The target is a putative pre-16S rRNA nuclease from Nitrosomonadales, possibly a single domain of it: MFDMAPSSNIRPNTNVIAFDFGEKKIGVAIGNSITKTAHPLETIRKVKKSERIEIIENLLNEWEPGIVVVGLPLNEDGTESRLTLLAQNFAKKIKNRFQVPIVMVDERYTSVEAKILLNENVKSIKKGNQVIDQVAAQIILGSYFDRS

The starting design is a 72-residue minibinder: PEPSEEDEEEERRYRRRIRYLFFLLIDLIRALARRLRRGELDPDEIEIFGNAIFEALEELFEAIERLARSAQ

In silico complex, binder last:
């Protein structure tokens, strides 16, 4: 008989990380699929690709998310923009490098609850723009949980 | 022995992790309490919530311990 440490299978599968991709800043949120709750985590401000991917690697190693969510920034009419293509390439790079499932969430269809949350954070914000990016990622993750 | 920028970033990371794990524990406990109050919790769900709470507690104490080491 060997001593089975408590299985950690639930921990890696229940964490979810969401990214709000931008060329200069990437908002990050963390959540849990059991509670379907989302929280802002940080903003990645590094523009150099090697530094950016290193930060993402550290996040994925730390949290071991069962799935990664990336916002899909479409134009209002549903057509793709240059930013859309960059976000898709960002998601593909993460999937290929880290072998983690990826879901893209259309940012145009935020819920009423998510818009209320954003408005409440804007009213109470005394900090800089980093909070806004993290909240955007939080909204994206909340949208994912609403649809799953 | 002055902390490097790498040590300060590591400390900030553990502090963020501790804060999130604390919120996650609160969320899990509140969700469990709601289900118990409504009579909506079966044995499988009790195991899922219990495992999640146990794992979050382990991660929290590990993060606290690592933060204490990085501060020395």
């Amino acid at each position: 008989m060997f001593d089975m440490a408590p299985s950690s299978n639930i921990r890696p599968n229940t964490n979810v990380i969401a990214f709000d991709f931008g060329e200069k800043k990437i908002g990050v949120a963390i959540g849990n699929s059991i509670t379907k709750t989302a929280h802002p985590l940080e903003t990645i401000r590094k523009v150099k690709k090697s530094e950016r991917i290193e930060i993402i690697e550290n996040l994925l190693n730390e949290w071991e998310p069962g799935i990664v969510v990336v916002g899909l920034p479409l134009n209002e009419d549903g057509t793709e923009s240059r930013l859309t293509l960059l976000a898709q390439n960002f998601a593909k790079k993460i999937k290929n490098r880290f072998q983690v499932p990826i879901v893209m969430v259309d940012e145009r269809y935020t819920s009423v609850e998510a818009k209320i949350l954003l408005n409440e954070n804007v009213k109470s914000i005394k900090k800089g723009n980093q909070v806004i990016d993290q909240v955007a990622a939080q909204i994206i993750l909340g949208s994912y949980f609403d649809r799953s | 022995p002055e902390p490097s920028e790498e040590d300060e970033e590591e400390e900030r990371r553990y502090r963020r992790r501790i804060r999130y794990l604390f919120f996650l524990l609160i969320d899990l406990i509140r969700a469990l309490a709601r289900r118990l109050r409504r009579g909506e919790l079966d044995p499988d769900e009790i195991e899922i919530f219990g495992n999640a709470i146990f794992e979050a507690l382990e991660e929290l104490f590990e993060a606290i311990e690592r933060l204490a080491r990085s501060a020395q």

The site spans target strand residues I30, N32, T37 and H39, helix residues E62 and W63, and loop residues including R11, I34 and T35. The binder's first helix makes most of the contacts, while its second reaches the loops. All structures and binding effects described here are computed, with none measured in a laboratory. Replacements always refer to the binder, and each candidate is made from the running best, initially the starting design.

The first candidate combines L28N, E55W and E58D. L28, in the first helix, rests on target T35; in the second, E55 forms a salt bridge with target R11 and E58 has no stable partner. Predicted binding is weakened relative to the running best. No reliable complex emerges. Losing a nonpolar contact or a charge pair could be responsible, but the replacements cannot be separated.

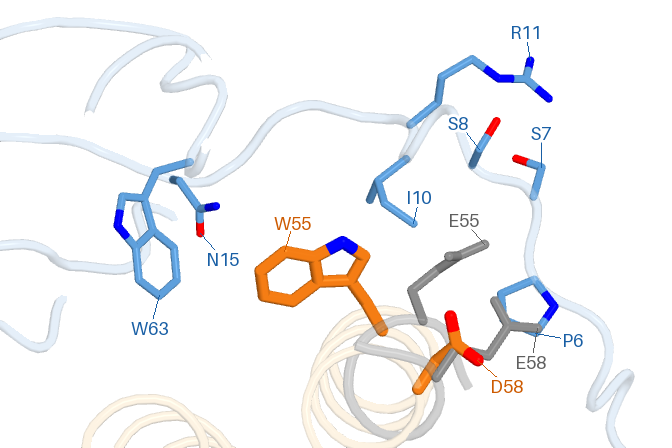
E55W and E58D near target R11 and W63, with old side chains in gray, new ones in orange and target residues in blue. The close-ups each come from a single predicted structure, whose polar contacts are dashed; the text goes by what most predictions agree on, which may be fewer bonds.

R16L replaces a first-helix arginine that forms a salt bridge with target E42. Modelled binding improves over the running best, and R16L is carried forward. The leucine only grazes target L41 and E42, but binder R12 takes over the salt bridge and binder Y20 gains contact with target G31. The arginine at 16 thus appears dispensable.

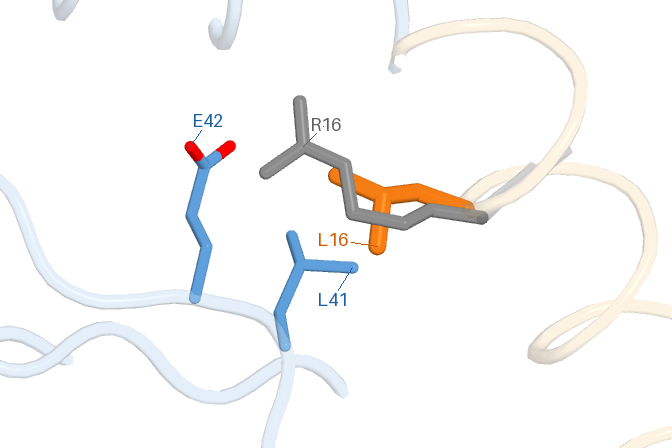
R16L beside target L41 and E42.

A31L enlarges a first-helix alanine that has no consistent target contact. With A31L, the binder is predicted to bind less avidly, so alanine stays. The leucine does reach target I34, a chemically suitable partner, and the contacts leave the decline unexplained.

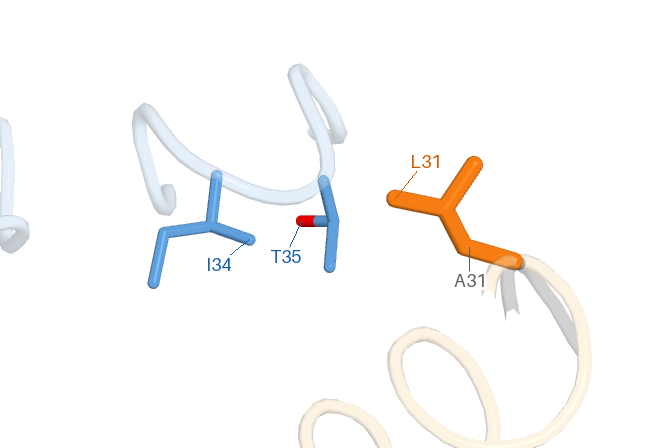
A31L beside target I34 and T35.

F23D puts a carboxylate in place of a first-helix ring lying against target H39. Predicted binding is greatly weakened, and the candidate is dropped. The binder has no dependable placement, perhaps because a short, charged side chain is costly to shield from water at this spot.

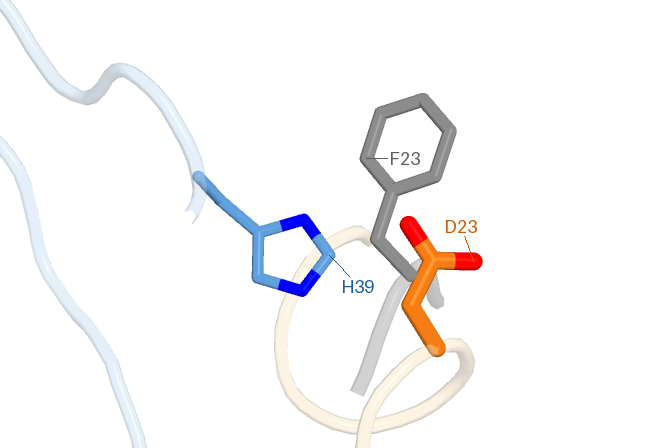
F23D beside target H39.

R17I alters a first-helix arginine that pairs with the charge of target E62, hydrogen-bonds to its backbone and leans on target W63. Computed binding deteriorates sharply versus the running best. No credible pose remains. Isoleucine can supply neither the charge nor the hydrogen bond, which probably accounts for the loss.

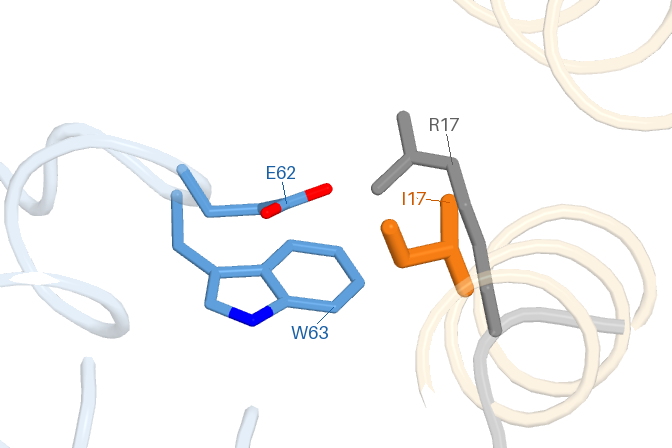
R17I beside target E62 and W63.

The next candidate carries R19F, L24K and E55M. In the first helix, R19 hydrogen-bonds to the backbone of target L41 and L24 sits against target N32; E55 still pairs with target R11. With these replacements, the binder is expected to bind far less avidly. Its position becomes uncertain. Two polar interactions are forfeited and a charge enters a packed position, and any of these might be to blame.

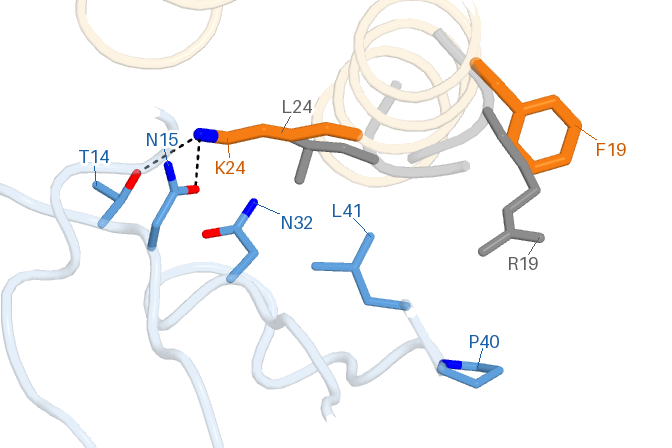
L24K and R19F near target N32, P40 and L41.

L16M exchanges the leucine that brushes target L41 and E42 for a longer, more flexible side chain. Predicted binding is much weakened relative to the running best, and leucine is retained. No convincing complex forms. Such light contacts do not explain so large an effect, particularly as the longer arginine was accommodated here.

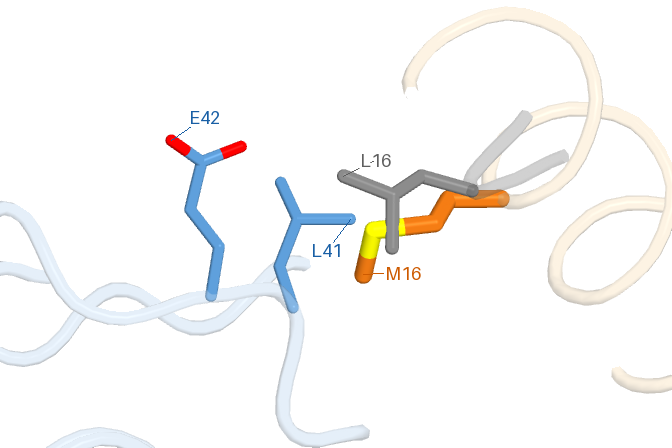
L16M beside target L41 and E42.

Y20W enlarges a first-helix tyrosine that nestles among target I30, G31, H39 and W63 and hydrogen-bonds to the G31 backbone. Modelled binding deteriorates steeply, so tyrosine stays. The variant finds no settled pose. The bulkier indole probably fits this niche poorly, and it lacks the hydroxyl that likely makes the hydrogen bond.

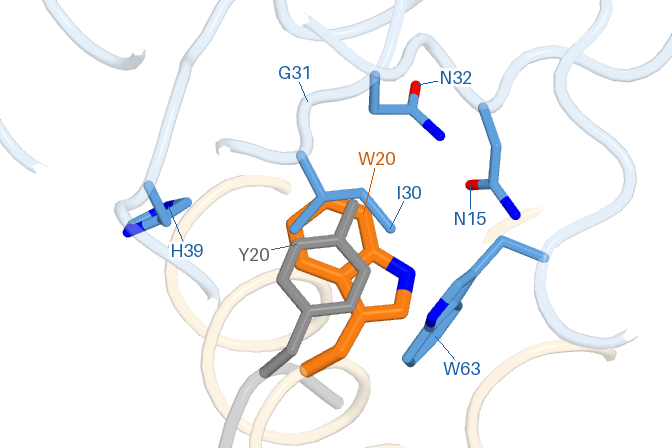
Y20W among target I30, G31, H39 and W63.

R17A trims the arginine engaging target E62 and W63 down to a methyl group. With R17A, the binder is predicted to bind far less avidly. Again no trustworthy pose is found. Since a small residue fares as poorly as a branched one, the loss of arginine's interactions is a likelier cause than crowding.

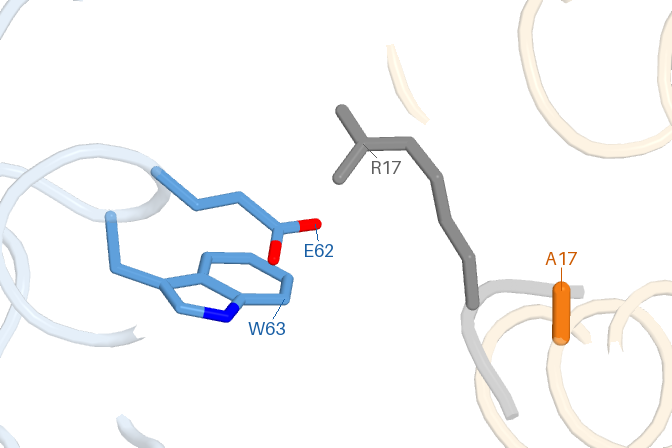
R17A beside target E62 and W63.

L21Y changes a first-helix leucine with no lasting hold on the target. Predicted binding is improved relative to the running best, and L21Y is kept. The tyrosine lies against target W63 and hydrogen-bonds to target N15. Binder Y20 now engages N15 too, and binder R17 packs against target E62, although binder F23 and D27 lose contact with target H39 and T37, respectively. A ring tipped with a hydroxyl seems well suited to a patch offering both an indole and an amide.

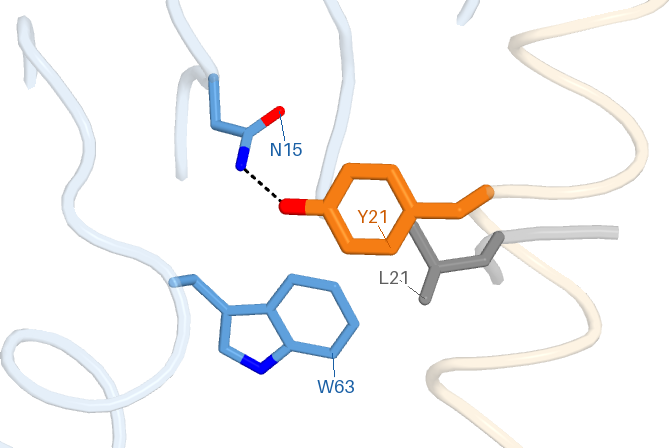
L21Y beside target N15 and W63.

R13A shortens a first-helix arginine that only skims target E62. Computed binding holds about steady versus the running best, and the replacement is not adopted. The alanine has no regular target contact and the pose shifts, suggesting that the arginine's faint contact contributes little in itself.

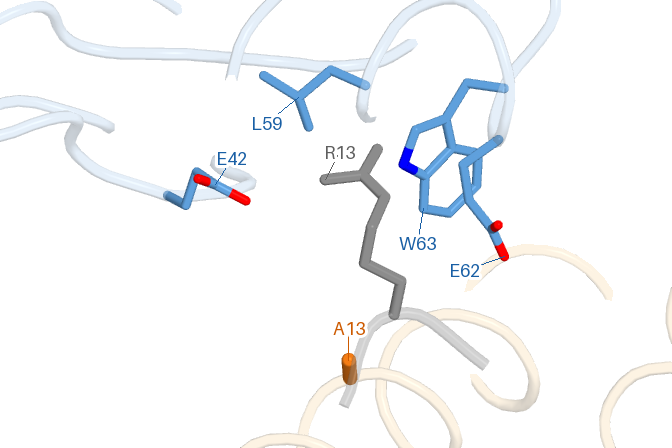
R13A near target E42, L59, E62 and W63.

R17L substitutes leucine for the arginine still anchored on target E62 and W63. With R17L, the binder is expected to bind much less avidly. No reliable pose is obtained. Leucine favors helices and could in principle cover a tryptophan, so the result points again to a need for arginine's reach, charge and hydrogen bonding.

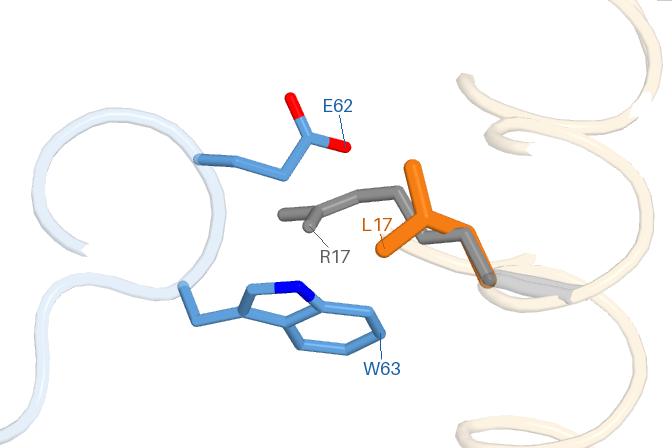
R17L, laid onto the earlier design's pose, beside target E62 and W63.

A31L is tried again, now with Y21 present, at an alanine that still lacks a stable partner. Predicted binding is improved relative to the running best, and A31L is carried forward. The leucine meets target I34 as before, and binder L24 additionally reaches target T35. The two A31L candidates differ only at position 21, so the tyrosine may seat the helix in a way that makes this hydrophobic contact worthwhile.

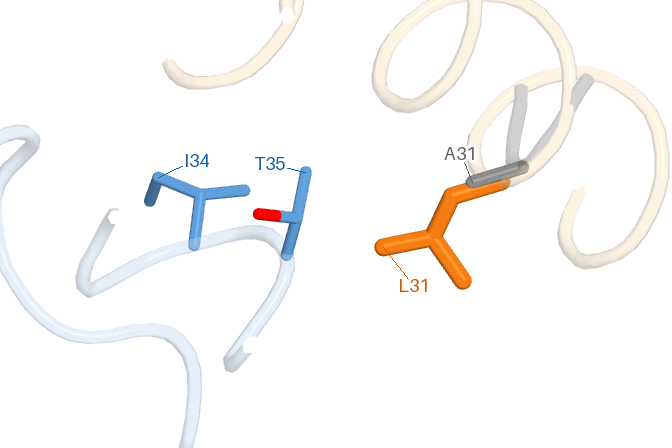
A31L with target I34 and T35.

R13T places a β-branched residue where arginine lightly touches target E62. Modelled binding deteriorates versus the running best, so arginine stays. Threonine also grazes E62, but the pose moves: binder E47 gains a salt bridge with target R11, while binder A52 and E55 release target N13. Because alanine was tolerated, threonine's lower helix propensity is a more plausible cause than the missing charge.

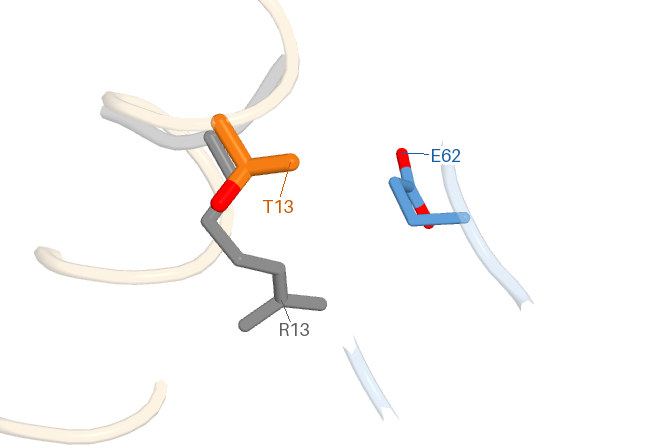
R13T beside target E62.

The following candidate joins F23I, D27E and R66G. At this stage D27, in the first helix, touches only target T35, and neither F23 nor second-helix R66 has a persistent contact. With this set, the binder is predicted to bind more avidly, and all three are kept. E27 lies against target T35 and T37 and hydrogen-bonds to T37 and H39. I23 brushes target H39, G66 makes no stable contact, and binder L24 leaves target T35. Glutamate's extra reach is an attractive explanation, but no variant isolates it.

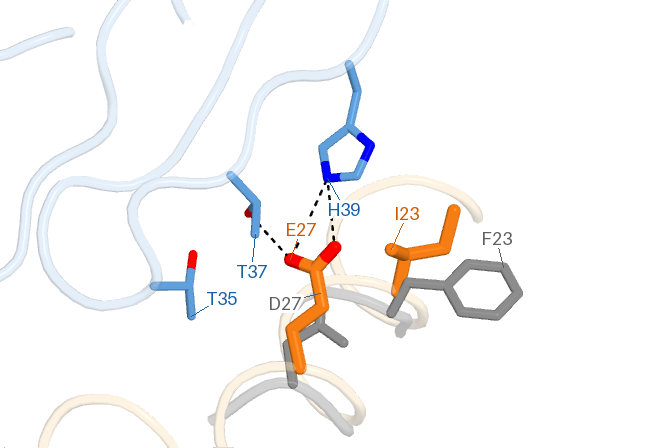
D27E and F23I beside target T35, T37 and H39.

F49H makes a second-helix ring more polar where it covers target I10 and I34. Predicted binding is essentially unchanged, and phenylalanine is retained. Histidine keeps only a glancing contact with I34, and binder Y20 stops packing against target N15. New contacts of binder L31 with target T35 and binder I48 with target P12 may compensate.

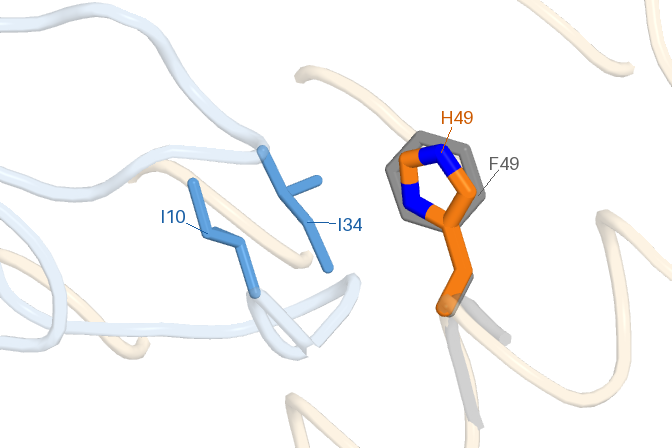
F49H beside target I10 and I34.

R19K conserves the charge of an arginine that now just grazes target P40. Computed binding deteriorates versus the running best, and arginine stays. Lysine finds no steady partner, binder Y20 loses its packing on target N15, and binder A52 and E55 part from target N13. Charge alone seems insufficient here, though the contacts do not show why the effect spreads so far.

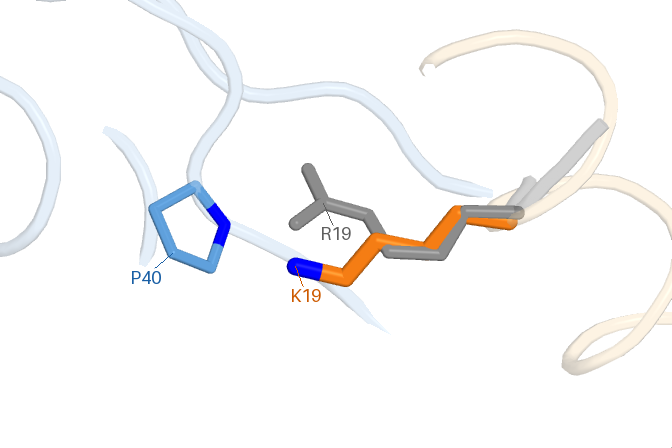
R19K beside target P40.

E27I removes the carboxylate from the residue that rests on target T35 and T37 and hydrogen-bonds to T37 and H39. With E27I, the binder is expected to bind far less avidly. No well-defined complex results. Unlike aspartate or glutamate, isoleucine cannot accept hydrogen bonds, and it probably leaves these polar target groups unsatisfied.

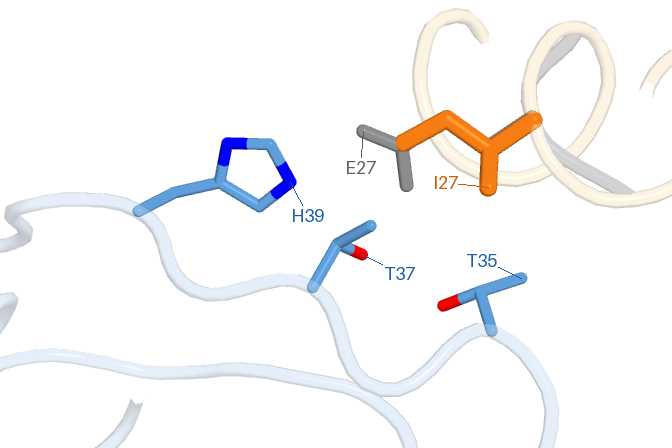
E27I, laid onto the earlier design's pose, beside target T35, T37 and H39.

N51D adds a negative charge at a second-helix position without a consistent target contact. Predicted binding is about unchanged relative to the running best, and asparagine is retained. Aspartate likewise finds no partner, as would be expected of a position outside the interface.

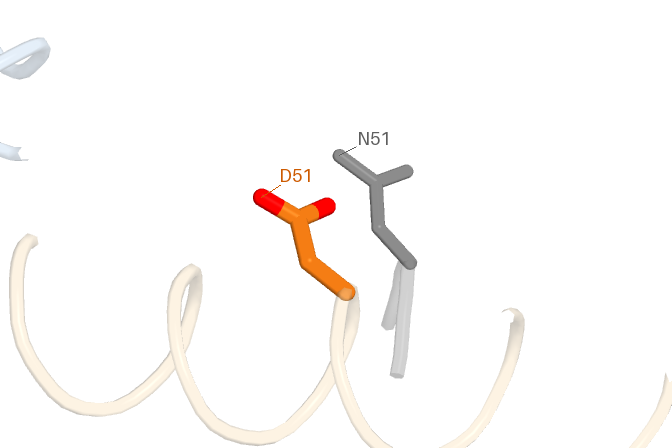
N51D, with no target residue close enough to be drawn.

The best design overall carries R16L, L21Y, F23I, D27E, A31L and R66G. Its interface is modelled with confidence, and it is predicted to bind far better than the starting design: PEPSEEDEEEERRYRLRIRYYFILLIELIRLLARRLRRGELDPDEIEIFGNAIFEALEELFEAIEGLARSAQ

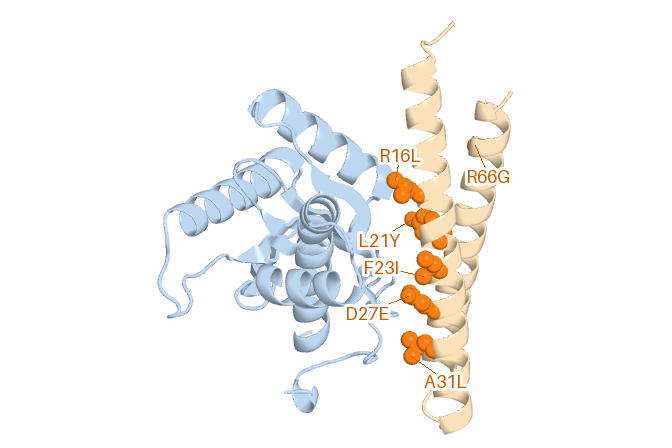
The final complex, with the target in pale blue, the binder in pale orange and side chains differing from the start as orange spheres.

The predictions favor a first helix that matches both the polar and the nonpolar groups of this target. Binder position 17 calls for arginine against target E62 and W63. Tyrosine is preferred at 20, among target I30, G31 and H39, and again at 21, with both rings on target W63 and both residues hydrogen-bonding to target N15. Position 27 suits a carboxylate, here glutamate, facing target T37 and H39. Leucines at 24, 28 and 31 cover target N32, T35 and I34, although L31 helps only once Y21 is present and the other two were never varied alone. The second helix adds contacts with target I10, N13 and I34 and tolerates histidine at 49 and aspartate at 51.

The predictions most strongly disfavor aliphatic residues at binder position 17, tryptophan at 20, aspartate at 23, isoleucine at 27 and methionine in place of the preferred leucine at 16. Threonine at 13 and lysine at 19 carry smaller predicted costs, so even lightly engaged positions warrant caution.